The starting design is a 63-residue minibinder with three helices. Its second and third helices, and the loop between them, rest against a surface of loops on the C-deglycosylation enzyme beta subunit from Bacillota.

Target sequence: MGFAMRMNFVDVVVDDSLKNYHVDGKNMGYQFDIRLSYYRGHFLSVIDEFAVKVDGFEVPSERIKFCLNGKEFSPVEFDKCYTEFWQAIKPATIRVCFPGGLPKGEHDIDVVLFFRSPYMPIGPDHQYMPVDSCGSKRLTITD

Starting binder: GRERIERRYARRLRDFSEEEIDQFVEFYEQFEEANEEYPMDEEDFEENILDFFRNFREYRRSR

Along the binder's helix 2, F27 and F31 lie on a patch rich in target methionines (M5, M7, M120 and M129), while E33, A34 and E37 gather around the target's F3. In the connecting loop, binder Y38 makes a backbone hydrogen bond with target G123. Helix 3 sets F52 against the target's F9 and Y39, pairs D51 with the target's R40, and ends near the target's I89.

Every structure and effect on binding here is a prediction model's presumably reasonable guess, not a measurement. Each step mutates the parent, meaning the best design so far. Residues belong to the binder unless identified as the target's.

## Step 1: P39Q, N48I, D51Y

Loop residue P39 only grazes the target's G123 and P124. On helix 3, N48 touches target M120 and hydrogen-bonds to the backbone of target P121, while D51 bonds to the target's Y39 and R40.

The variant comes out far behind in the prediction, and the model cannot place it reliably. Removing the polar links on helix 3 may be responsible, though losing proline could also loosen the loop.

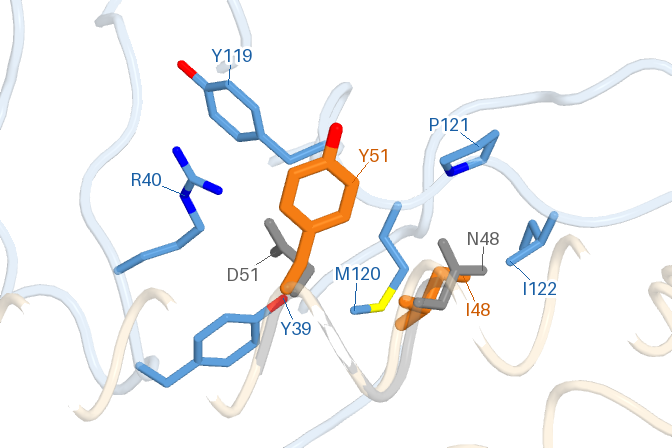
D51Y and N48I overlaid on the parent's pose, with old side chains in gray, new ones in orange, and target residues including Y39, R40, M120 and P121 in blue. Throughout, dashed lines are the polar contacts of just the one model drawn; the text counts only contacts that most of the models share.

## Step 2: E26M, Y59W

E26 on helix 2 brushes the target's R6, N8 and F9. Y59 on helix 3 rests on the target's F9 and I89 and hydrogen-bonds to the backbone of that F9.

This pair is far inferior by the score. No dependable pose emerges, so it is only a guess that tryptophan is too bulky here.

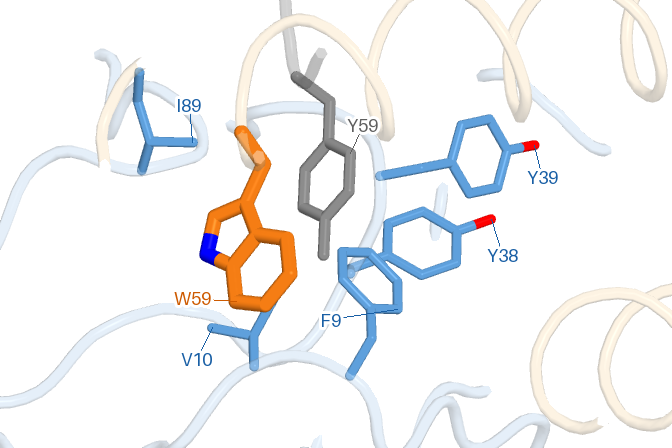
Y59W beside the target's F9, V10, Y39 and I89.

## Step 3: E33K, Y59F

E33K reverses a charge on helix 2 next to target F3. Y59F keeps the ring but removes the hydroxyl that bonds to the backbone of target F9.

The modelled interface improves, and this becomes the parent. K33 still touches target F3, while F59 meets the target's V10 and Y39 as well as its F9 and I89. A plain ring probably suits this greasy patch, although either mutation could supply the gain.

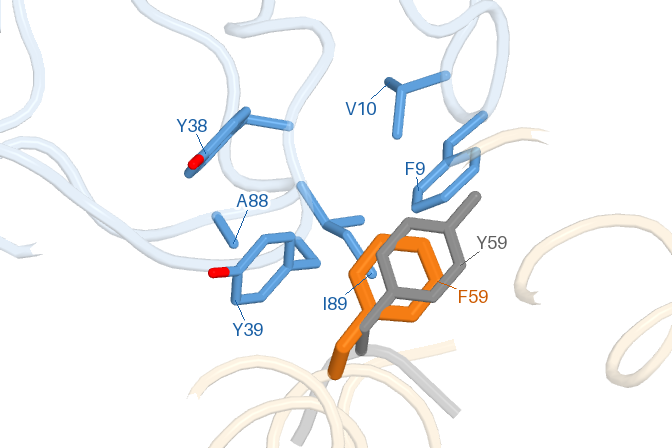
Y59F among the target's F9, V10, Y39 and I89.

## Step 4: M40Y, N55E

M40 in the loop leans on target I122. N55 on helix 3 lies against the target's Y39 and R40, hydrogen-bonding to the arginine.

Together the mutations are predicted to destabilize the complex greatly. Y40 keeps its neighbor and E55 forms a salt bridge with target R40, but S62 loses target I89. These contacts do little to explain so large a drop.

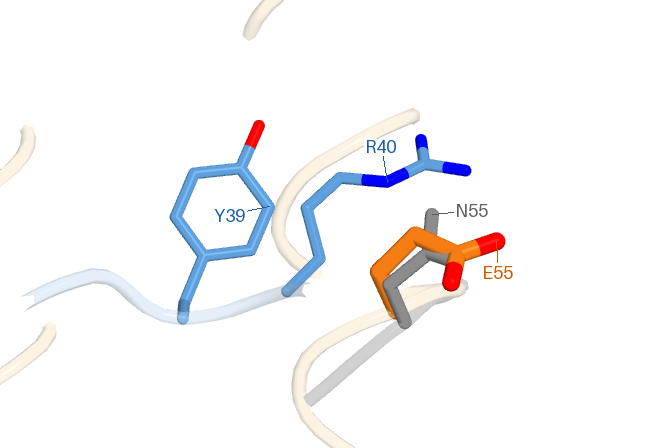
N55E next to the target's Y39 and R40.

## Step 5: A34I, Y38L

A34 on helix 2 sits against the target's F3 and M129. Y38 touches the target's F3, I122 and Q127, besides its backbone bond to target G123.

The result is inferior by the score. I34 additionally reaches the target's M5 and I122, but L38 retains only target I122 and loses the backbone bond. Added bulk on the helix may come at the loop's expense.

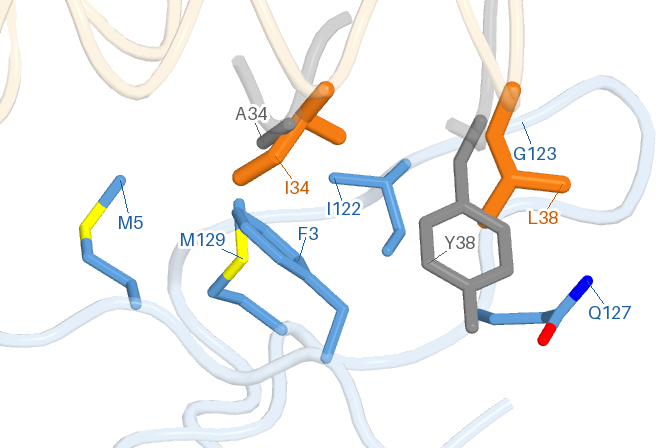
Y38L and A34I with the target's F3, M5, I122, G123 and M129.

## Step 6: E37D, P39Q

E37, at the end of helix 2, rests on target F3. P39 has only glancing contact with the target's G123 and P124.

The modelled interface deteriorates sharply. The shorter D37 hardly reaches target F3, Q39 finds no lasting partner, and Y38 loses both target F3 and its bond to target G123. Proline may matter for shaping the loop, even while touching little itself.

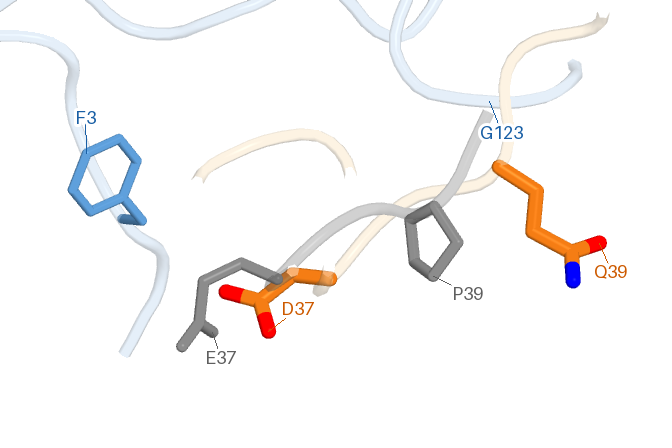
E37D and P39Q near the target's F3 and G123.

## Step 7: F27M, Y38Q, N48W

F27 spans the target's M5, M7, Y39 and M120. Y38 ties the loop to the target's F3, I122, G123 and Q127, and N48 engages the target's M120 and P121.

The prediction puts this trio far behind. M27 keeps only the target's M5 and M7, Q38 only its I122, and W48 only its M120. Thinner aromatic packing and the lost hydrogen bonds at 38 and 48 are plausible causes.

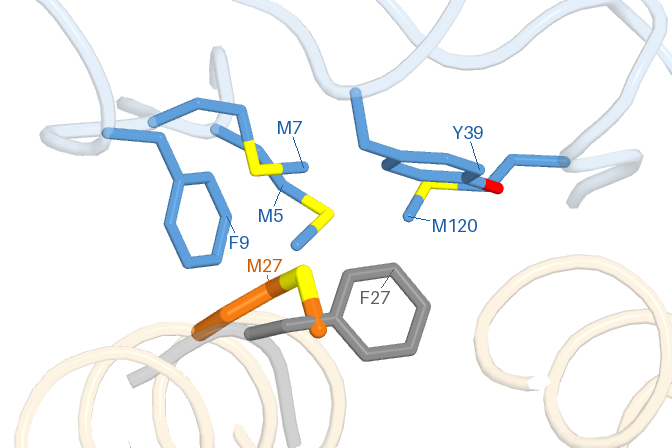
F27M against the target's M5, M7, Y39 and M120.

## Step 8: E26M, A34L

In the current parent, E26 lies on the target's M7 and F9 and hydrogen-bonds to both the backbone and side chain of target N8. A34 faces the target's F3 and M129.

By the score, the variant is greatly inferior. M26 gives up the hydrogen bonds. L34 adds the target's M5 and I122, but E37 and Y38 come off target F3, again suggesting that a larger residue at 34 displaces its neighbors.

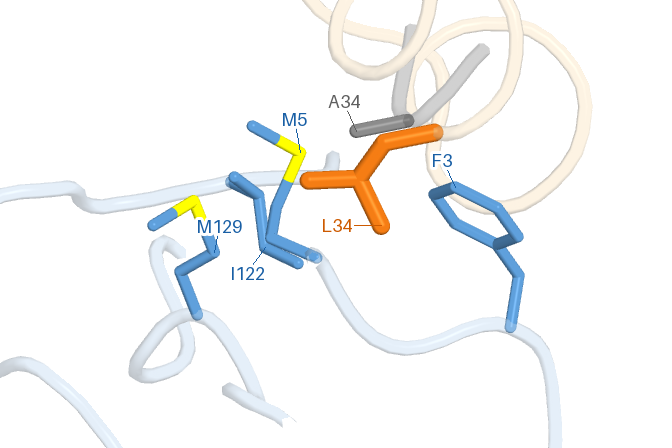
A34L among the target's F3, M5, I122 and M129.

## Step 9: F31L, E36T, S62L

F31 covers the target's M5, M120 and M129, while E36, also on helix 2, has no regular target partner. Near the end of helix 3, S62 touches target I89.

This set comes out ahead in the prediction and is carried forward. L31 keeps just target M5, T36 stays clear of the interface, and L62 reaches the target's Q87 and I89. Better packing at the helix tip could explain the gain, but the three effects cannot be separated.

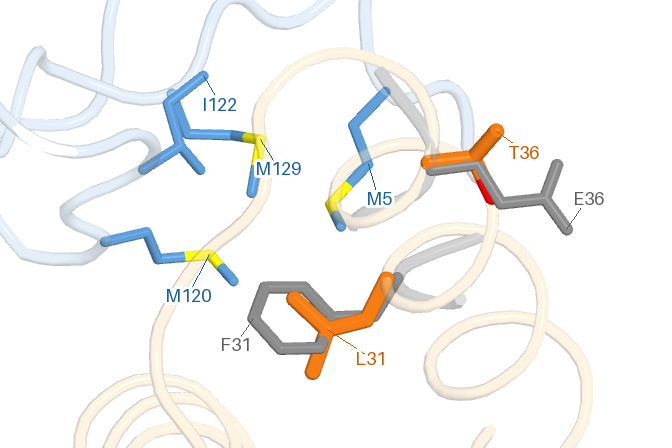
F31L and E36T, shown with the target's M5, M120, I122 and M129.

## Step 10: L31G, D51M, F52W

L31 contacts target M5. D51 has a hydrogen bond to target Y39 and a salt bridge to target R40, and F52 presses on the target's F9 and Y39.

The combination is predicted to destabilize the complex severely, leaving no trustworthy pose. Each mutation is a suspect: glycine tends to weaken helices, methionine cannot form a salt bridge, and tryptophan needs more room.

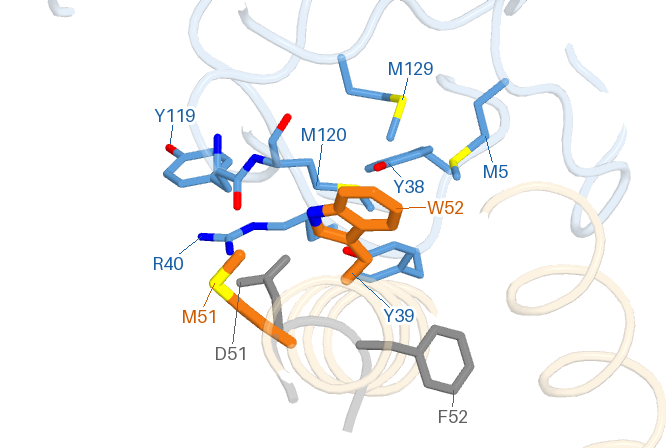
F52W and D51M superimposed on the parent's pose, near the target's M5, Y39, R40 and M120.

## Step 11: Y38F, F52Y, L62H

Y38 meets the target's F3, I122 and G123, F52 its F9 and Y39, and L62 its Q87 and I89. The first two mutations simply remove or add a hydroxyl.

The design falls far behind its parent in the prediction. Both rings keep their contacts, while H62 loses target Q87 and E26 loses target F9. Burying a hydroxyl at 52 might be costly, but the contacts offer no clear explanation.

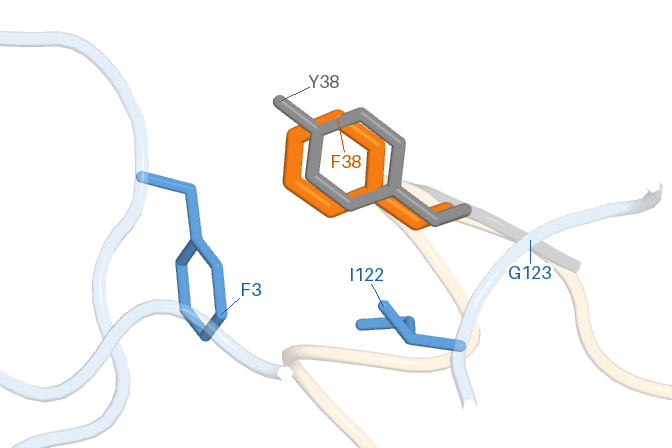
Y38F beside the target's F3, I122 and G123.

## Step 12: Q23T, N48I

Q23 on helix 2 rests on target F9. N48 lies against target M120 and bonds to the backbone of target P121.

The modelled interface deteriorates badly. I48 touches both residues without the hydrogen bond. T23 still meets target F9, but E26 loses that residue and its bond to the backbone of target N8. Both new side chains branch at the beta carbon, which may sit poorly in these helices.

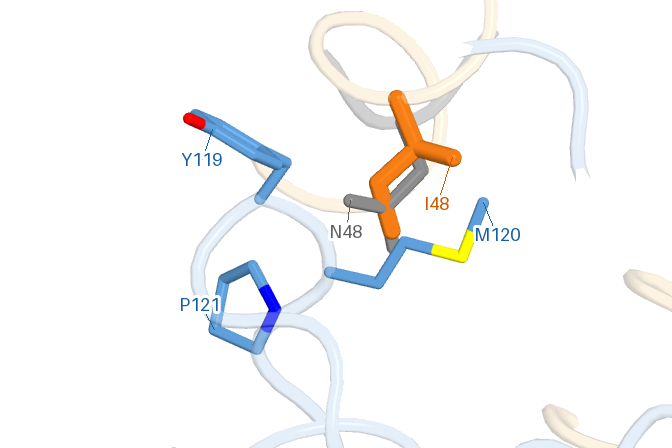
N48I with the target's Y119, M120 and P121.

## Step 13: I21V, N35S, N48F

I21 and N35, both on helix 2, make no persistent contact with the target. N48F puts a ring in place of the amide beside the target's M120 and P121.

These mutations are predicted to stabilize the complex, and all three pass into the parent. F48 lies on the same target residues. Y38 exchanges its bond with target G123 for one to the backbone of target F3, and gains target M129. Phenylalanine may fit at 48 better than isoleucine or tryptophan, though each comes with different companion mutations.

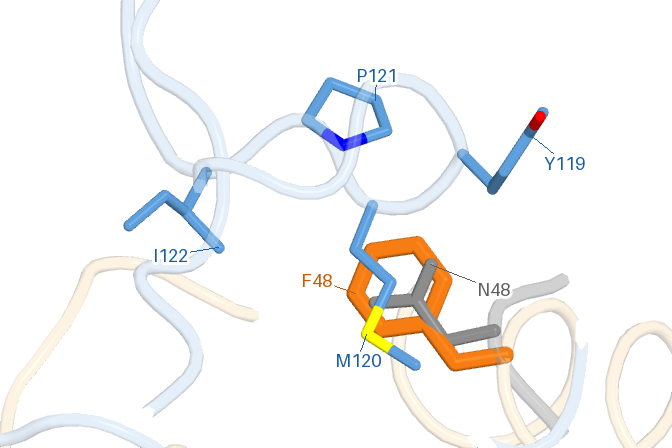
N48F alongside the target's Y119, M120, P121 and I122.

## Step 14: F52E, N55A

F52 sits against the target's aromatic F9 and Y39. A helical turn away, N55 touches target Y39 and hydrogen-bonds to target R40.

The variant is far inferior by the score, and its placement is uncertain. The likely costs are a charge in a hydrophobic site and the loss of a polar link.

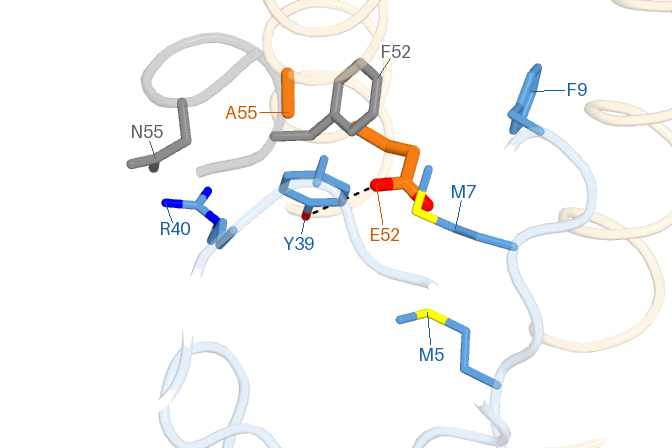
F52E and N55A with the target's M7, F9, Y39 and R40.

## Step 15: E6V, E47A, F52E

E6 on helix 1 and E47 on helix 3 have no consistent target contacts. F52E again replaces the ring next to the target's F9 and Y39, this time with N55 intact.

This design also lands far behind in the prediction, without a reliable pose. As the only interface mutation, F52E is the leading suspect.

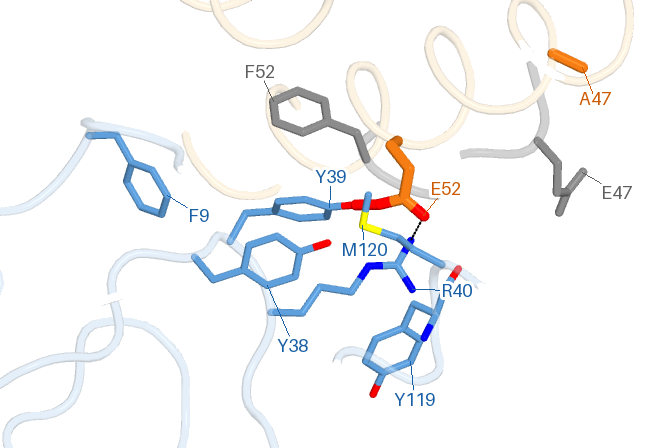
F52E and E47A, shown with the target's F9, Y39, R40 and M120.

## Step 16: Q23E, F52E, N55A

Q23 and F52 both touch target F9, so these mutations aim two acidic side chains toward its ring. N55A removes the amide that bonds to target R40.

The model predicts a strongly destabilized complex and settles on no convincing arrangement. Q23E does not rescue the pair from step 14, presumably because it restores no hydrophobic packing.

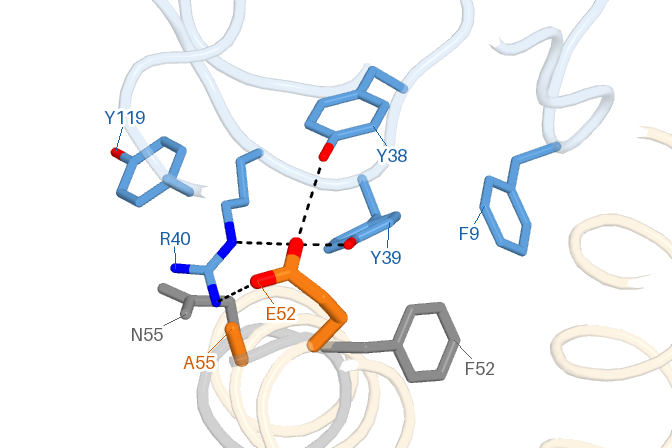
F52E and N55A near the target's F9, Y39, R40 and Y119.

## Step 17: Q30H, F59V, L62I

Q30 on helix 2 runs along the target's M5, R6 and M7, hydrogen-bonding to the backbone of that R6. F59 covers the target's F9, Y39 and I89, and L62 touches its Q87.

The modelled interface deteriorates substantially. H30 keeps the hydrogen bond but loses target M7, and V59 falls short of target I89. I62 shifts to the target's V10, A88 and I89, which apparently does not compensate.

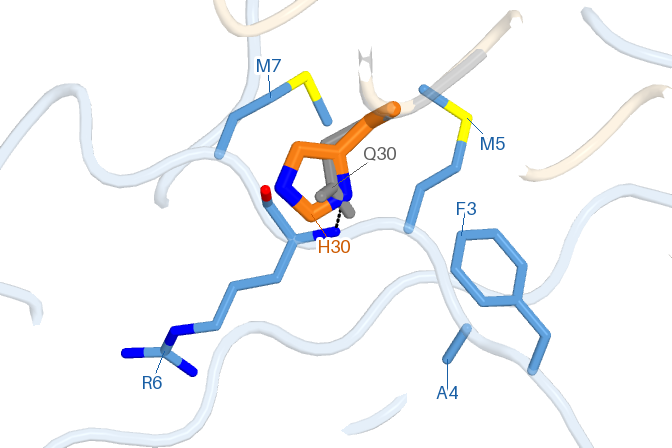
Q30H along the target's M5, R6 and M7.

## Step 18: Q30R, R63E

Q30R lengthens the side chain beside the target's M5, R6 and M7 and adds a positive charge. R63E reverses the charge of the terminal residue, which leans on target I89.

The pair comes out behind in the prediction. E63 keeps its contact, while R30 retains the backbone bond to target R6 but stops packing against it. Repulsion between the arginines is one possible reason.

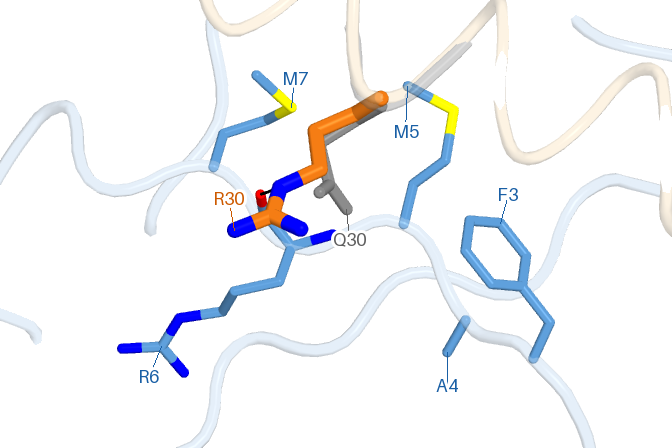
Q30R beside the target's M5, R6 and M7.

## Step 19: E46R, F52E

E46 on helix 3 has no stable contact with the target. F52E once more puts a carboxylate where a ring meets the target's F9 and Y39.

The outcome is far inferior by the score, with no well-defined pose. Every variant carrying F52E behaves this way whatever its companions, which points to position 52 even though it is never mutated alone.

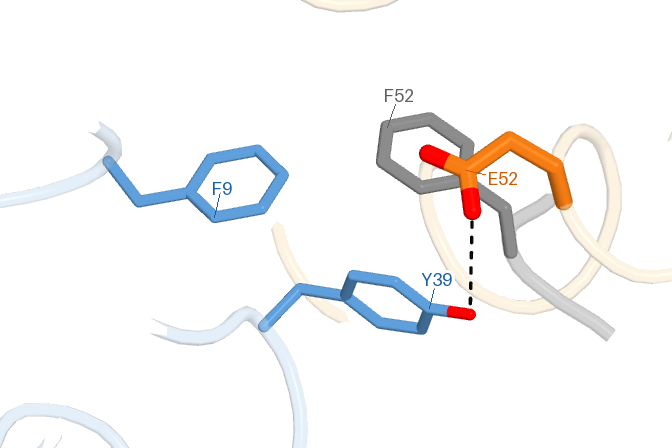
F52E next to the target's F9 and Y39.

## The resulting design

The best design is the one from step 13, which is far superior to the start by the score and has a confidently predicted interface. It carries E33K and Y59F from step 3, F31L, E36T and S62L from step 9, and I21V, N35S and N48F from step 13.

Final binder: GRERIERRYARRLRDFSEEEVDQFVEFYEQLEKASTEYPMDEEDFEEFILDFFRNFREFRRLR

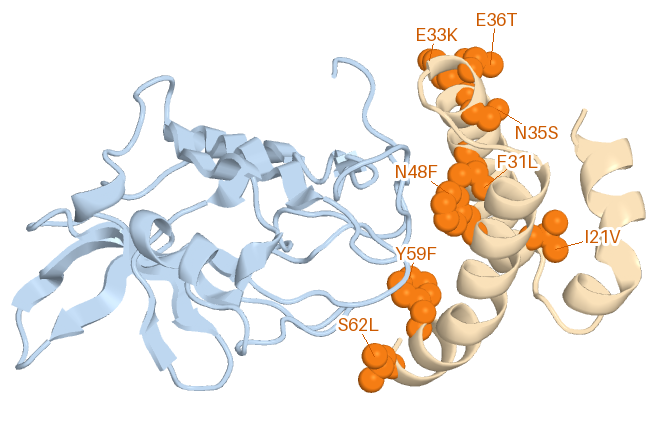
The whole final complex, with the target in pale blue, the binder in pale orange and side chains that differ from the start as orange spheres.

## What this target wants

Because mutations always arrive in groups, preferences at single positions are inferences. The predictions favor phenylalanines over the target's hydrophobic loops: F27 on the target's M5, M7, Y39 and M120, F48 on its M120 and P121, and F52 and F59 on its F9 and Y39. Leucine is accommodated at 31 and 62. Shape seems to matter, since every variant with tryptophan at 48, 52 or 59, or with isoleucine at 48 or valine at 59, falls far behind.

Around that core, the predictions favor polar side chains with specific partners: E26 with target N8, Q30 with the backbone of target R6, and D51 and N55 with the target's Y39 and R40. Near target F3, they favor a small A34, the reach of E37, and a loop that keeps Y38 and P39.

The clearest thing to avoid is a negative charge at 52. The predictions also discourage extra bulk at 34 and hydrophobic replacements for E26 or D51. A side chain that touches more of the target can still belong to an inferior design, so check whether its neighbors keep their own contacts.